User: The surface this antibody Fv covers is a patch of helices and neighbouring loops on a putative GNAT family acetyltransferase from Pseudomonadota.

Target: MILHTPRLTLTPCTPQDCPDFVALEQDPDVMRYLNGGKPVDRATADPDADFLMPDGTEPHVWTARRHDGAFVGWFCLWPNEDGSAELGYRLKRTEWGQGLACEGAKVLVSWGFEKAGYERITACTSVENTGSRRVVEKVGMTHMRTENGEAWYQITQL

Starting Fv: VH: EVQLQQSGAELVRAGSSVKMSCKASGYSSSDSDINWVKQRPGQGLEWIGYIDPTFDFTKYNEKFKGKTTLTVDKSSSTAYMQLRSLTSEDSAVYFCARSTIIEFQNVIDYWGQGTTLTVSS VL: DIQMTQTTSSLSASLGDRVTISCRASQDVYKNVNWYQQKPDGTVSLLIYYTSKLQSGVPSRFSGSGSGTDYSLTISNLEQEDIATYFCQQSLDTPWTFGGGTKLEIK

Folding the sequences together gives this model.
């Protein structure tokens, strides 16, 4: 399913997106709260690390592009064991500070409720990443708990 | 170039309402909020809340829920704060201030000049 | 709510002095502390964000440091224009909260 926002097109990811995803892992600012703030070394990284985007075949990931085709980043809704989904996103550093994370996350959350049938969507971010915390709050999520340096949020359909 | 121009001083009677304005210019509003902050004479600063005009989102300090309403007119880039049921405790300077995300952090970075409210009995 | 405490409410110093203003949070704020200057005419401006990052246009004689619950603002080589009240603020959780302020006077 292709999703549209005023400035973004979200398309299910493909293997052709892999070079752009790998480039995000190489930016130490993008990785600031992931992988100890270091670029990813794919030869030695834990293949099960939750911050990896290995190759563009992931079924719950959308590649975000501006309407002219310029790569912005990715968004996801990963299924949890309890039937909820976890919202995630990662944007190129040059695209930060423009409200694009909230814009893309809102449309994906709406799709998750209306089309995918989720009743609850969660998000998790480092407690000190106050920029991301404001984004998930503006999406409509409520802070549920903080544990192990991570702030957990959720939104329910009603 | 970021500028926040606030409306002029107000002298109002207790029990009435007042609405003050904050006109924003010199930046895109797509990742910015307008915050409101209260300062009573000789006292510190108290955050009232913010409004994000892009996503129609408002967050209030619980202390000011019921006292305040924050709105925005996008066509004029003007934010408004209404205070109701005024008492002498509402006499203060009220600032509007922009916040935005700088790198990873949400930061209040530019302030208006303040609007003085005096509530008379 | 997170409390921000500036125990020194006023401070006198001489021109050229080095001044340190302290701020304590009621819990770890993970360096999400900003510092504001309010001039005598009431004008408020950002000096430092995220503990130690200098806002554009702010003189390099201002610096910030800290971690956990303890933070400070340092003004080196004090100048007449630094007469102001200084506020710390946490931006970790809403409601955002300010310290009570430290009024700096030149002796």
């Amino acid at each position: 399913m292709i999703l549209h926002t005023p400035r973004l097109t979200l398309t299910p990811c493909t293997p052709q997106d892999c070079p752009d995803f790998v480039a995000l892992e190489q930016d130490p600012d993008v990785m600031r709260y992931l992988n100890g703030g270091k670029p990813v070394d794919r030869a030695t990284a834990d293949p099960d690390a939750d911050f990896l985007m290995p190759d563009g075949t992931e079924p719950h990931v959308w590649t975000a592009r501006r309407h002219d085709g310029a790569f912005v980043g990715w968004f996801c809704l990963w299924p949890n064991e309890d039937g909820s989904a976890e919202l995630g996103y990662r944007l190129k550093r040059t695209e930060w500070g423009q409200g694009l994370a909230c814009e893309g996350a809102k449309v994906l959350v709406s799709w998750g409720f209306e089309k995918a049938g989720y009743e609850r969507i969660t998000a998790c971010t480092s407690v000190e990443n106050t920029g991301s915390r404001r984004v998930v709050e503006k999406v409509g999520m409520t802070h549920m708990r903080t544990e192990n340096g991570e702030a957990w949020y959720q939104i329910t359909q009603l | 170039e970021v500028q926040l121009q606030q409306s002029g001083a107000e002298l109002v009677r207790a029990g009435s309402s007042v609405k003050m304005s904050c006109k924003a210019s010199g930046y895109s509003s797509s990742d910015s909020d307008i915050n409101w902050v209260k300062q009573r004479p000789g006292q510190g600063l108290e955050w009232i809340g913010y409004i994000d005009p892009t996503f129609d989102f408002t967050k209030y300090n619980e202390k000011f829920k019921g006292k305040t309403t924050l709105t925005v007119d996008k066509s004029s880039s003007t934010a408004y704060m209404q205070l109701r049921s005024l008492t002498s405790e509402d006499s203060a300077v009220y600032f509007c201030a922009r916040s935005t995300i700088i790198e990873f952090q949400n930061v209040i970075d530019y302030w208006g000049q303040g609007t003085t409210l005096t509530v008379s009995s | 709510d997170i409390q921000m405490t500036q125990t020194t409410s006023s401070l006198s110093a001489s021109l050229g002095d080095r001044v340190t203003i302290s701020c304590r949070a009621s819990q770890d704020v993970y360096k999400n502390v900003n510092w504001y200057q309010q001039k005598p005419d009431g004008t408020v401006s950002l000096l430092i964000y995220y503990t130690s990052k200098l806002q554009s246009g702010v003189p390099s004689r201002f610096s910030g440091s800290g971690s956990g619950t303890d933070y400070s603002l340092t003004i080196s080589n004090l100048e007449q224009e630094d007469i102001a009240t200084y506020f710390c603020q946490q931006s970790l959780d809403t409601p955002w909260t300010f310290g009570g302020g430290t009024k700096l006077e030149i002796k």

Expert: All structures and binding effects here are computed, not measured. Numbering is sequential along each chain. H: and L: mark the binder's heavy and light chains; unprefixed residues are the target's.

User: H:Phe104 rests against Asp29, Arg32, Tyr33 and Trp96, while L:Ser91 grazes Thr130 and Arg134. Would H:Phe104→His with L:Ser91→Gly be considered affinity-maturing?

Expert: Yes, predicted affinity improves, and both edits carry forward. Histidine keeps most of the packing and a backbone hydrogen bond with Gly131, adding one to Asp29's backbone. Glycine remains peripheral. The added bond may help, but neither edit is tested alone.

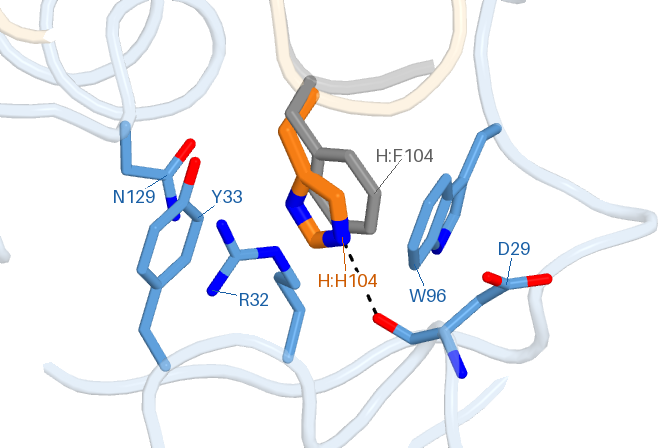
H:Phe104→His, old side chain gray and new orange, with target residues including Asp29, Arg32, Tyr33 and Trp96 in blue. Each close-up shows one of several predicted models, with close polar atoms joined by dashes; a bond that most other predictions lack is treated as absent in the text.

User: Neither H:Ser99 nor L:Thr94 makes steady contact. Could H:Ser99→Asp with L:Thr94→Glu give a tighter hold?

Expert: Yes, a tighter hold is predicted, and both join the best design so far. H:Asp99 and H:Asp33 gain salt bridges to Arg134. Surrounding that positive side chain with acids probably outweighs placing L:Glu94 near the negative Glu137.

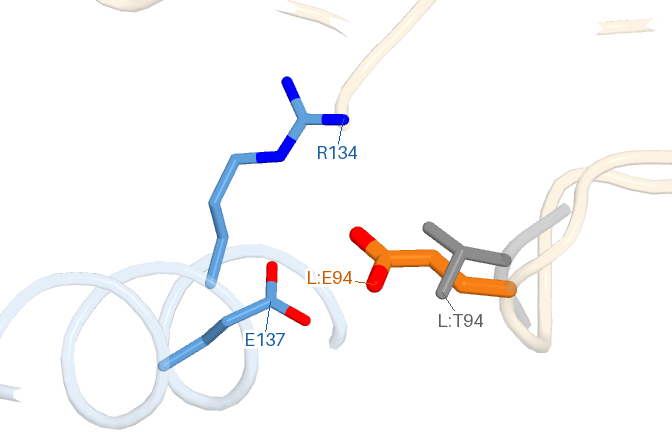
L:Thr94→Glu beside Arg134 and Glu137.

User: H:Asp33 pairs with Arg134 and Lys138; H:Tyr50 touches both and hydrogen-bonds to Glu137. What's the effect of H:Asp33→Asn with H:Tyr50→His?

Expert: Strongly negative, by prediction. Asparagine offers only a hydrogen bond to Lys138, and histidine makes no steady contact. Lost charge pairing and ring packing probably both matter.

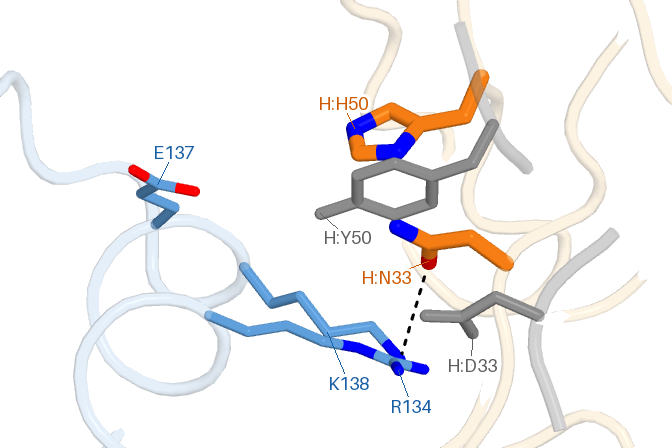
H:Asp33→Asn and H:Tyr50→His with Arg134, Glu137 and Lys138.

User: H:Phe55 covers Gly99, Cys102, Glu103 and Lys106; H:Gln105 hydrogen-bonds to Tyr33, Glu128 and Thr130; H:Asn106 touches Arg134. Rate H:Phe55→Arg, H:Gln105→Ser and H:Asn106→Gln for affinity.

Expert: Negative, the predictions say. H:Gln106 gains a backbone hydrogen bond to Thr130, but serine loses its predecessor's bonds, and arginine sits near Lys106 and Lys138, which likely repel it.

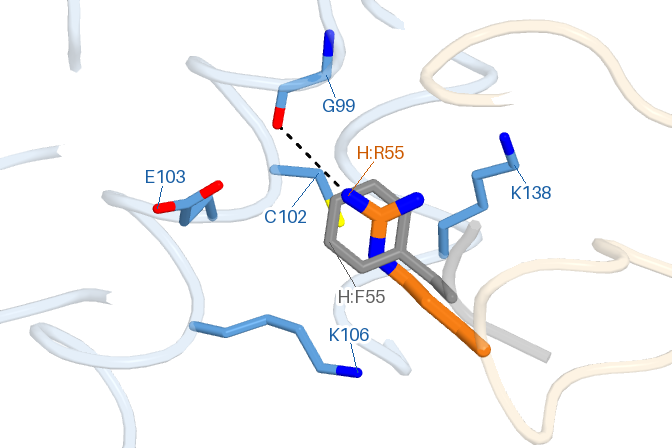
H:Phe55→Arg among Cys102, Glu103, Lys106 and Lys138.

User: H:Ser30 currently lacks steady contact, H:Gln105 has those same hydrogen bonds, and H:Asn106 meets Arg134. Would H:Ser30→Tyr, H:Gln105→His and H:Asn106→Pro mature affinity?

Expert: Yes, computed affinity rises, and all three carry forward. Tyrosine lies against Arg7 and Gln98, histidine keeps the Thr130 bond, and proline fits against Thr130, Gly131 and Arg134. Broader packing and perhaps a stiffer loop could explain the shared gain.

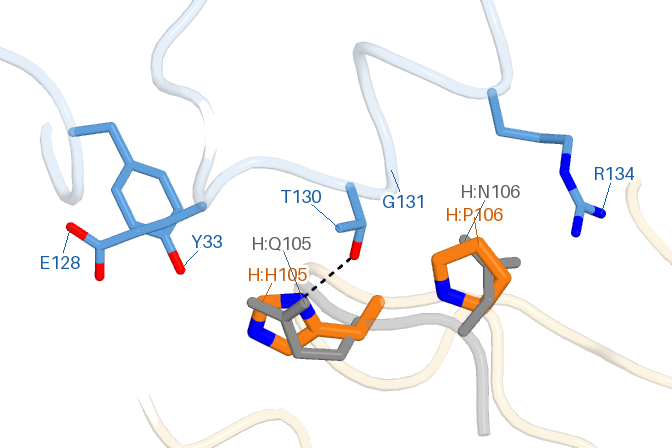
H:Gln105→His and H:Asn106→Pro near Thr130, Gly131 and Arg134.

User: H:Asp31 lies along Gly97, Gln98 and Gly99; H:Asp52 salt-bridges Lys138. Could H:Asp31→Tyr with H:Asp52→Gln tighten the hold?

Expert: No, the modelled hold is far looser. The new tyrosine meets Arg7 instead, glutamine only skims Lys138, and H:Asp33 loses its Arg134 bridge. Added bulk and lost charge may together shift the binder.

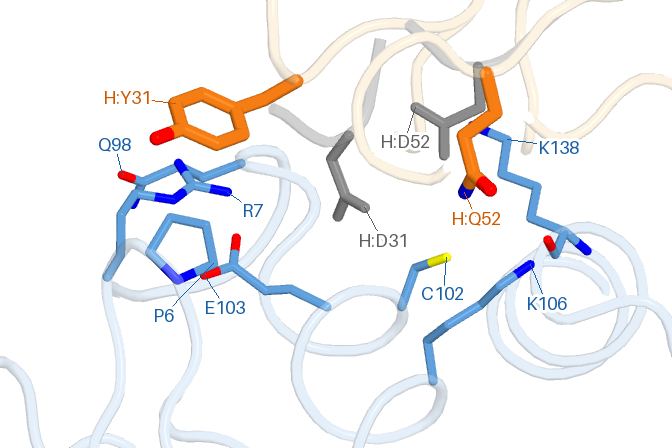
H:Asp31→Tyr and H:Asp52→Gln near Arg7, Gln98 and Lys138, with the old binder overlaid on the new pose.

User: H:Tyr30 contacts Arg7 and Gln98; H:Asp33 bridges Arg134 and Lys138. What do H:Tyr30→Pro and H:Asp33→Tyr do to binding?

Expert: The predicted effect is strongly negative. Proline touches Gly97 and Gln98, and the new tyrosine hydrogen-bonds to Lys138, but the salt bridges vanish and H:Tyr50 loses Arg134 and Glu137. A bulky neutral ring seems a poor substitute for the acid.

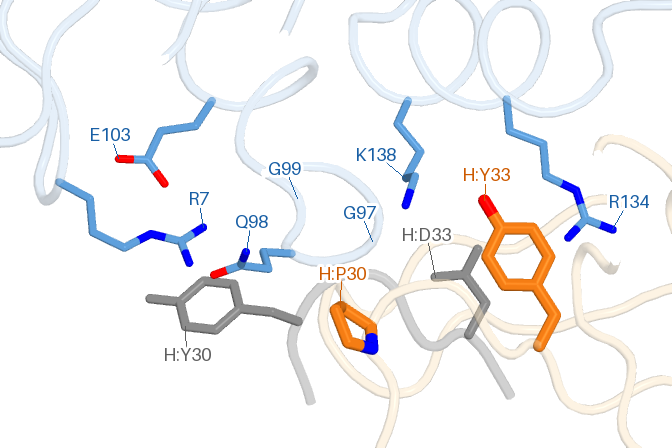
H:Tyr30→Pro and H:Asp33→Tyr with Gly97, Gln98, Arg134 and Lys138.

User: H:Tyr50 meets Arg134 and Glu137, H:Phe57 covers Glu137 and Lys138, and H:Ile101 grazes Gly131. Rate H:Tyr50→Ser, H:Phe57→Ser and H:Ile101→Trp.

Expert: Negative for expected affinity. Tryptophan reaches Gly97, Gly131 and Val135, but apparently cannot compensate for two serines too short to replace the rings' packing.

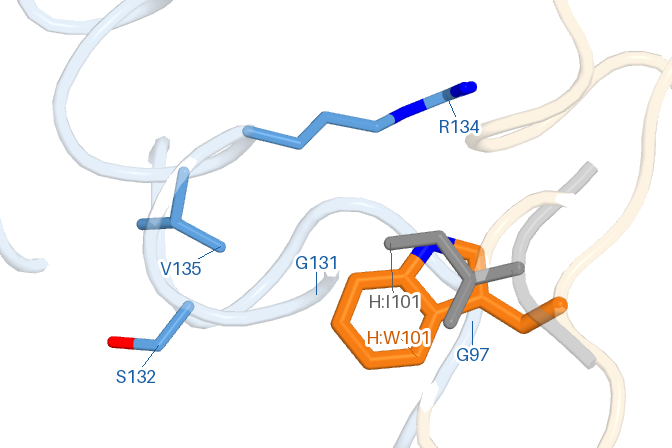
H:Ile101→Trp beside Gly97, Gly131 and Val135.

User: H:Tyr30 touches Arg7 and Gln98, H:Asp33 pairs with Arg134 and Lys138, and L:Tyr50 brushes Arg32, Tyr33 and Glu128. Would H:Tyr30→Thr, H:Asp33→Thr and L:Tyr50→Trp count as maturation?

Expert: No, they erode predicted affinity. H:Thr30 and L:Trp50 hardly reach the target, and H:Thr33 only hydrogen-bonds to Lys138. Reduced packing and missing salt bridges are the likely costs.

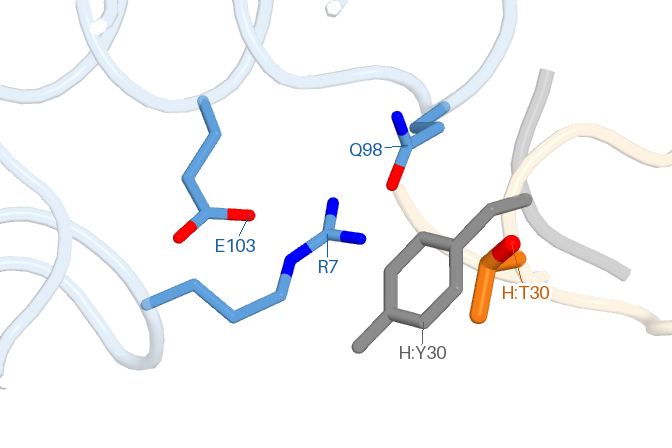
H:Tyr30→Thr near Arg7, Gln98 and Glu103.

User: H:Asp31 lines Gly97 to Gly99, H:Asp33 bridges Arg134 and Lys138, and H:His105 bonds to Thr130. Could H:Asp31→Asn, H:Asp33→Glu and H:His105→Thr strengthen the hold?

Expert: No, a looser hold is expected. Glutamate preserves both bridges, but asparagine and threonine make only glancing contact, and H:Tyr50 loses Glu137. The longer acid may disturb its neighbours, though its effect isn't isolated.

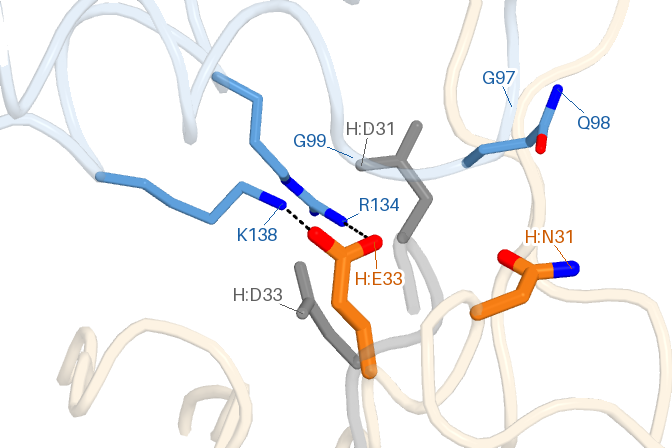
H:Asp33→Glu and H:Asp31→Asn with Gly97, Gln98, Arg134 and Lys138.

User: H:Asp31 and H:Asp33 have those same partners, and L:Glu94 now pairs with Arg134. What's the effect of H:Asp31→Leu, H:Asp33→Arg and L:Glu94→Lys?

Expert: Strongly negative, as computed. No reliable pose emerges, so the new contacts are unknown. Repulsion is plausible, since positive side chains replace acids that faced Arg134 and Lys138.

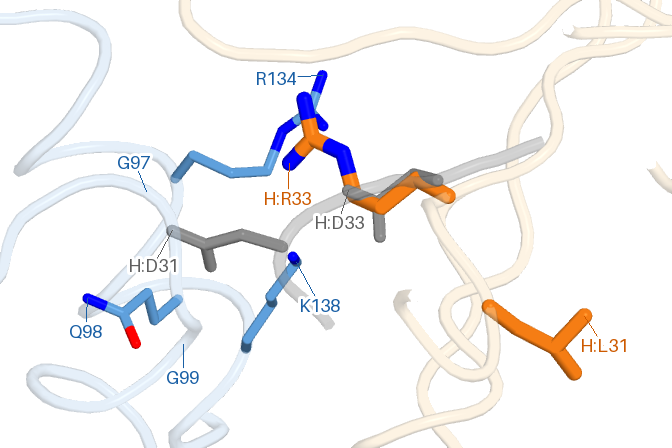
H:Asp31→Leu and H:Asp33→Arg near Gln98, Arg134 and Lys138, with the variant overlaid on the earlier pose.

User: H:Tyr50 engages Arg134 and Glu137; H:Asp52 pairs with Lys138; L:Tyr50 skims Arg32, Tyr33 and Glu128. Rate H:Tyr50→Ser, H:Asp52→Pro and L:Tyr50→Met.

Expert: Negative for predicted affinity, by a wide margin. The replacements make little or no contact, and H:Phe55 loses Cys102. Removing both a ring and a salt bridge probably unsettles this heavy-chain loop's fit.

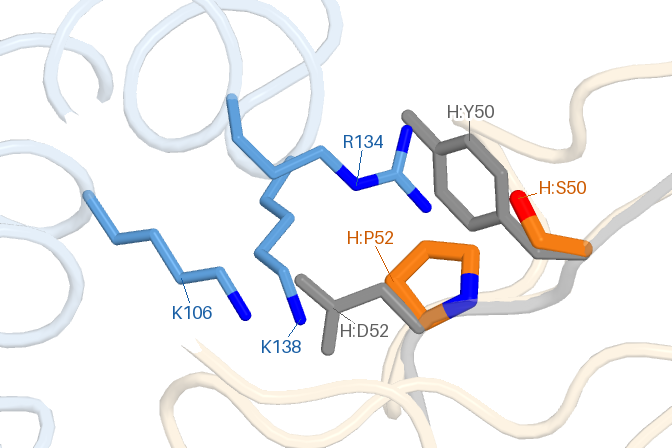
H:Tyr50→Ser and H:Asp52→Pro near Lys106, Arg134 and Lys138, with the old binder overlaid on the new pose.

User: H:Tyr30 rests on Arg7 and Gln98; L:Gly91 just reaches Thr130. Would H:Tyr30→Ser with L:Gly91→Arg mature affinity?

Expert: No, modelled affinity falls sharply. Serine makes no steady contact, arginine approaches Arg134, and H:Tyr50 loses Arg134 and Glu137. Repulsion likely compounds the lost packing.

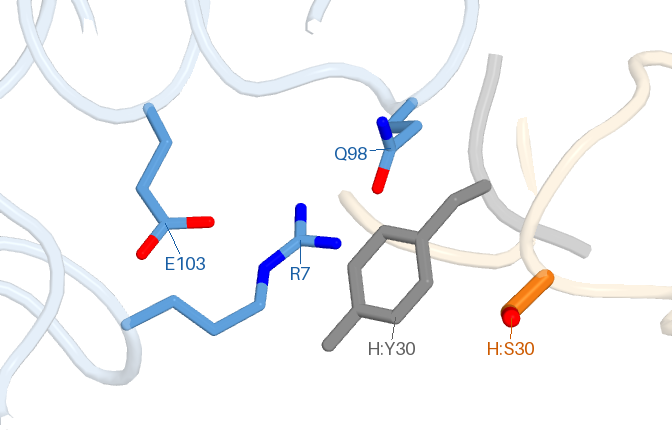
H:Tyr30→Ser beside Arg7, Gln98 and Glu103.

User: H:Tyr30 has that same packing, H:Asp33 bridges Arg134 and Lys138, and H:Glu103 brushes Trp96. Could H:Tyr30→Phe, H:Asp33→Leu and H:Glu103→Leu give a tighter hold?

Expert: No, a much looser one is predicted. Phenylalanine finds no steady partner, H:Leu103 stays peripheral, and H:Leu33 touches Arg134 without balancing its charge. Hydrophobic contact apparently cannot replace the salt bridges.

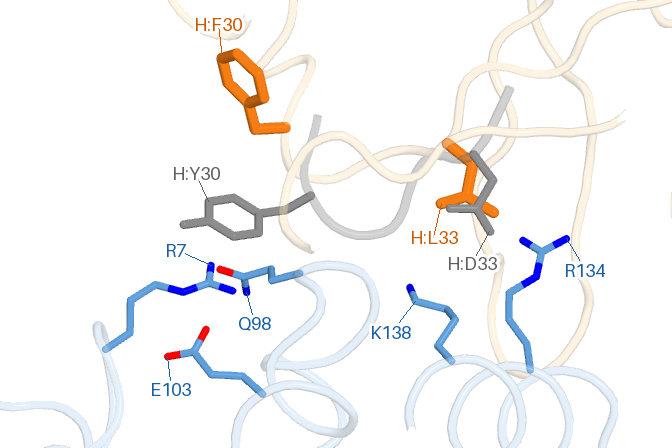
H:Tyr30→Phe and H:Asp33→Leu with Arg7, Gln98, Arg134 and Lys138.

User: H:Tyr50 contacts Arg134 and Glu137; L:Tyr30 covers Val127 and Glu128. How do H:Tyr50→Asn and L:Tyr30→His affect binding?

Expert: Very negatively, in the predictions. Histidine hydrogen-bonds to Glu128 but leaves Val127, asparagine only grazes Arg134 and Lys138, and H:Tyr30 loses its packing. The replaced tyrosines may help seat the whole binder.

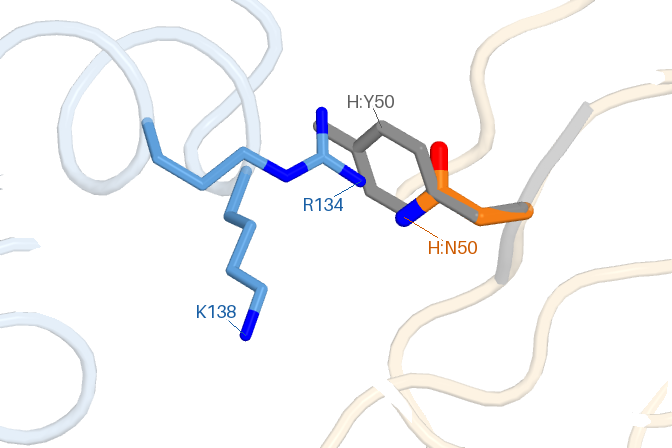
H:Tyr50→Asn near Arg134 and Lys138, with the old binder overlaid on the new pose.

User: H:His104 sits against Arg32, Tyr33 and Trp96, bonding to Asp29 and Gly131; L:Leu92's backbone bonds to Arg133. Rate H:His104→Phe with L:Leu92→Ile.

Expert: Null, most likely: predicted affinity is similar, so the best design so far stands. Phenylalanine fills the same site, and the Gly131 and Arg133 bonds persist. This suggests that histidine's bond to Asp29 is dispensable.

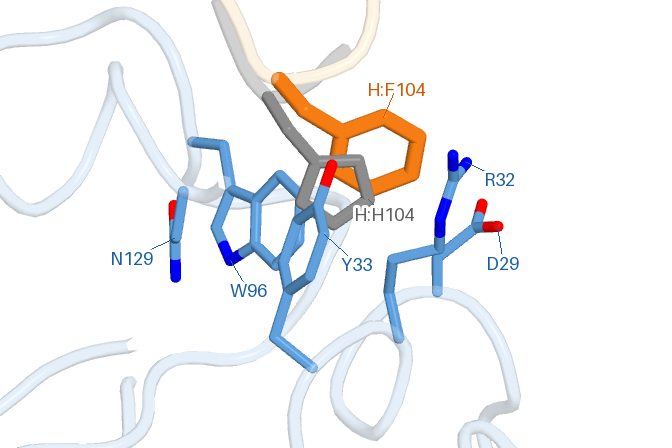
H:His104→Phe among Asp29, Arg32, Tyr33 and Trp96.

User: Which design is best overall?

Expert: The one combining the edits of steps one, two and five. It is predicted to bind far better than the start, with a confidently modelled interface.

Its sequence: VH: EVQLQQSGAELVRAGSSVKMSCKASGYSSYDSDINWVKQRPGQGLEWIGYIDPTFDFTKYNEKFKGKTTLTVDKSSSTAYMQLRSLTSEDSAVYFCARDTIIEHHPVIDYWGQGTTLTVSS VL: DIQMTQTTSSLSASLGDRVTISCRASQDVYKNVNWYQQKPDGTVSLLIYYTSKLQSGVPSRFSGSGSGTDYSLTISNLEQEDIATYFCQQGLDEPWTFGGGTKLEIK

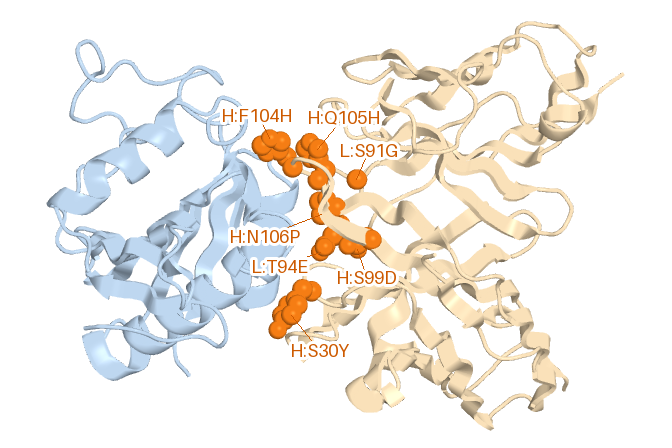
The whole final complex, target pale blue and binder pale orange, with side chains that differ from the start as orange spheres.

User: What does this target want from a binder?

Expert: The predictions favor acids around Arg134 and Lys138: H:Asp33, H:Asp52, H:Asp99 and L:Glu94. Nearby, L:Asp93 pairs with Arg133, and H:Lys59 with Glu137.

They also favor rings around those charges: H:Tyr50 and H:Phe57 at Glu137, H:Phe55 at Cys102 and Lys106, H:Tyr30 at Arg7 and Gln98, and L:Tyr30 at Val127. Either histidine or phenylalanine suits H:104, while H:His105 and H:Pro106 supply a hydrogen bond and compact packing at Thr130.

Because edits come in groups, individual contributions remain inferences. Still, the predictions argue against replacing H:Asp33 or H:Asp52, shrinking H:Tyr50 or H:Tyr30, giving up H:Asp31's fit along Gly97 to Gly99, or pointing positive side chains at Lys106, Arg134 or Lys138.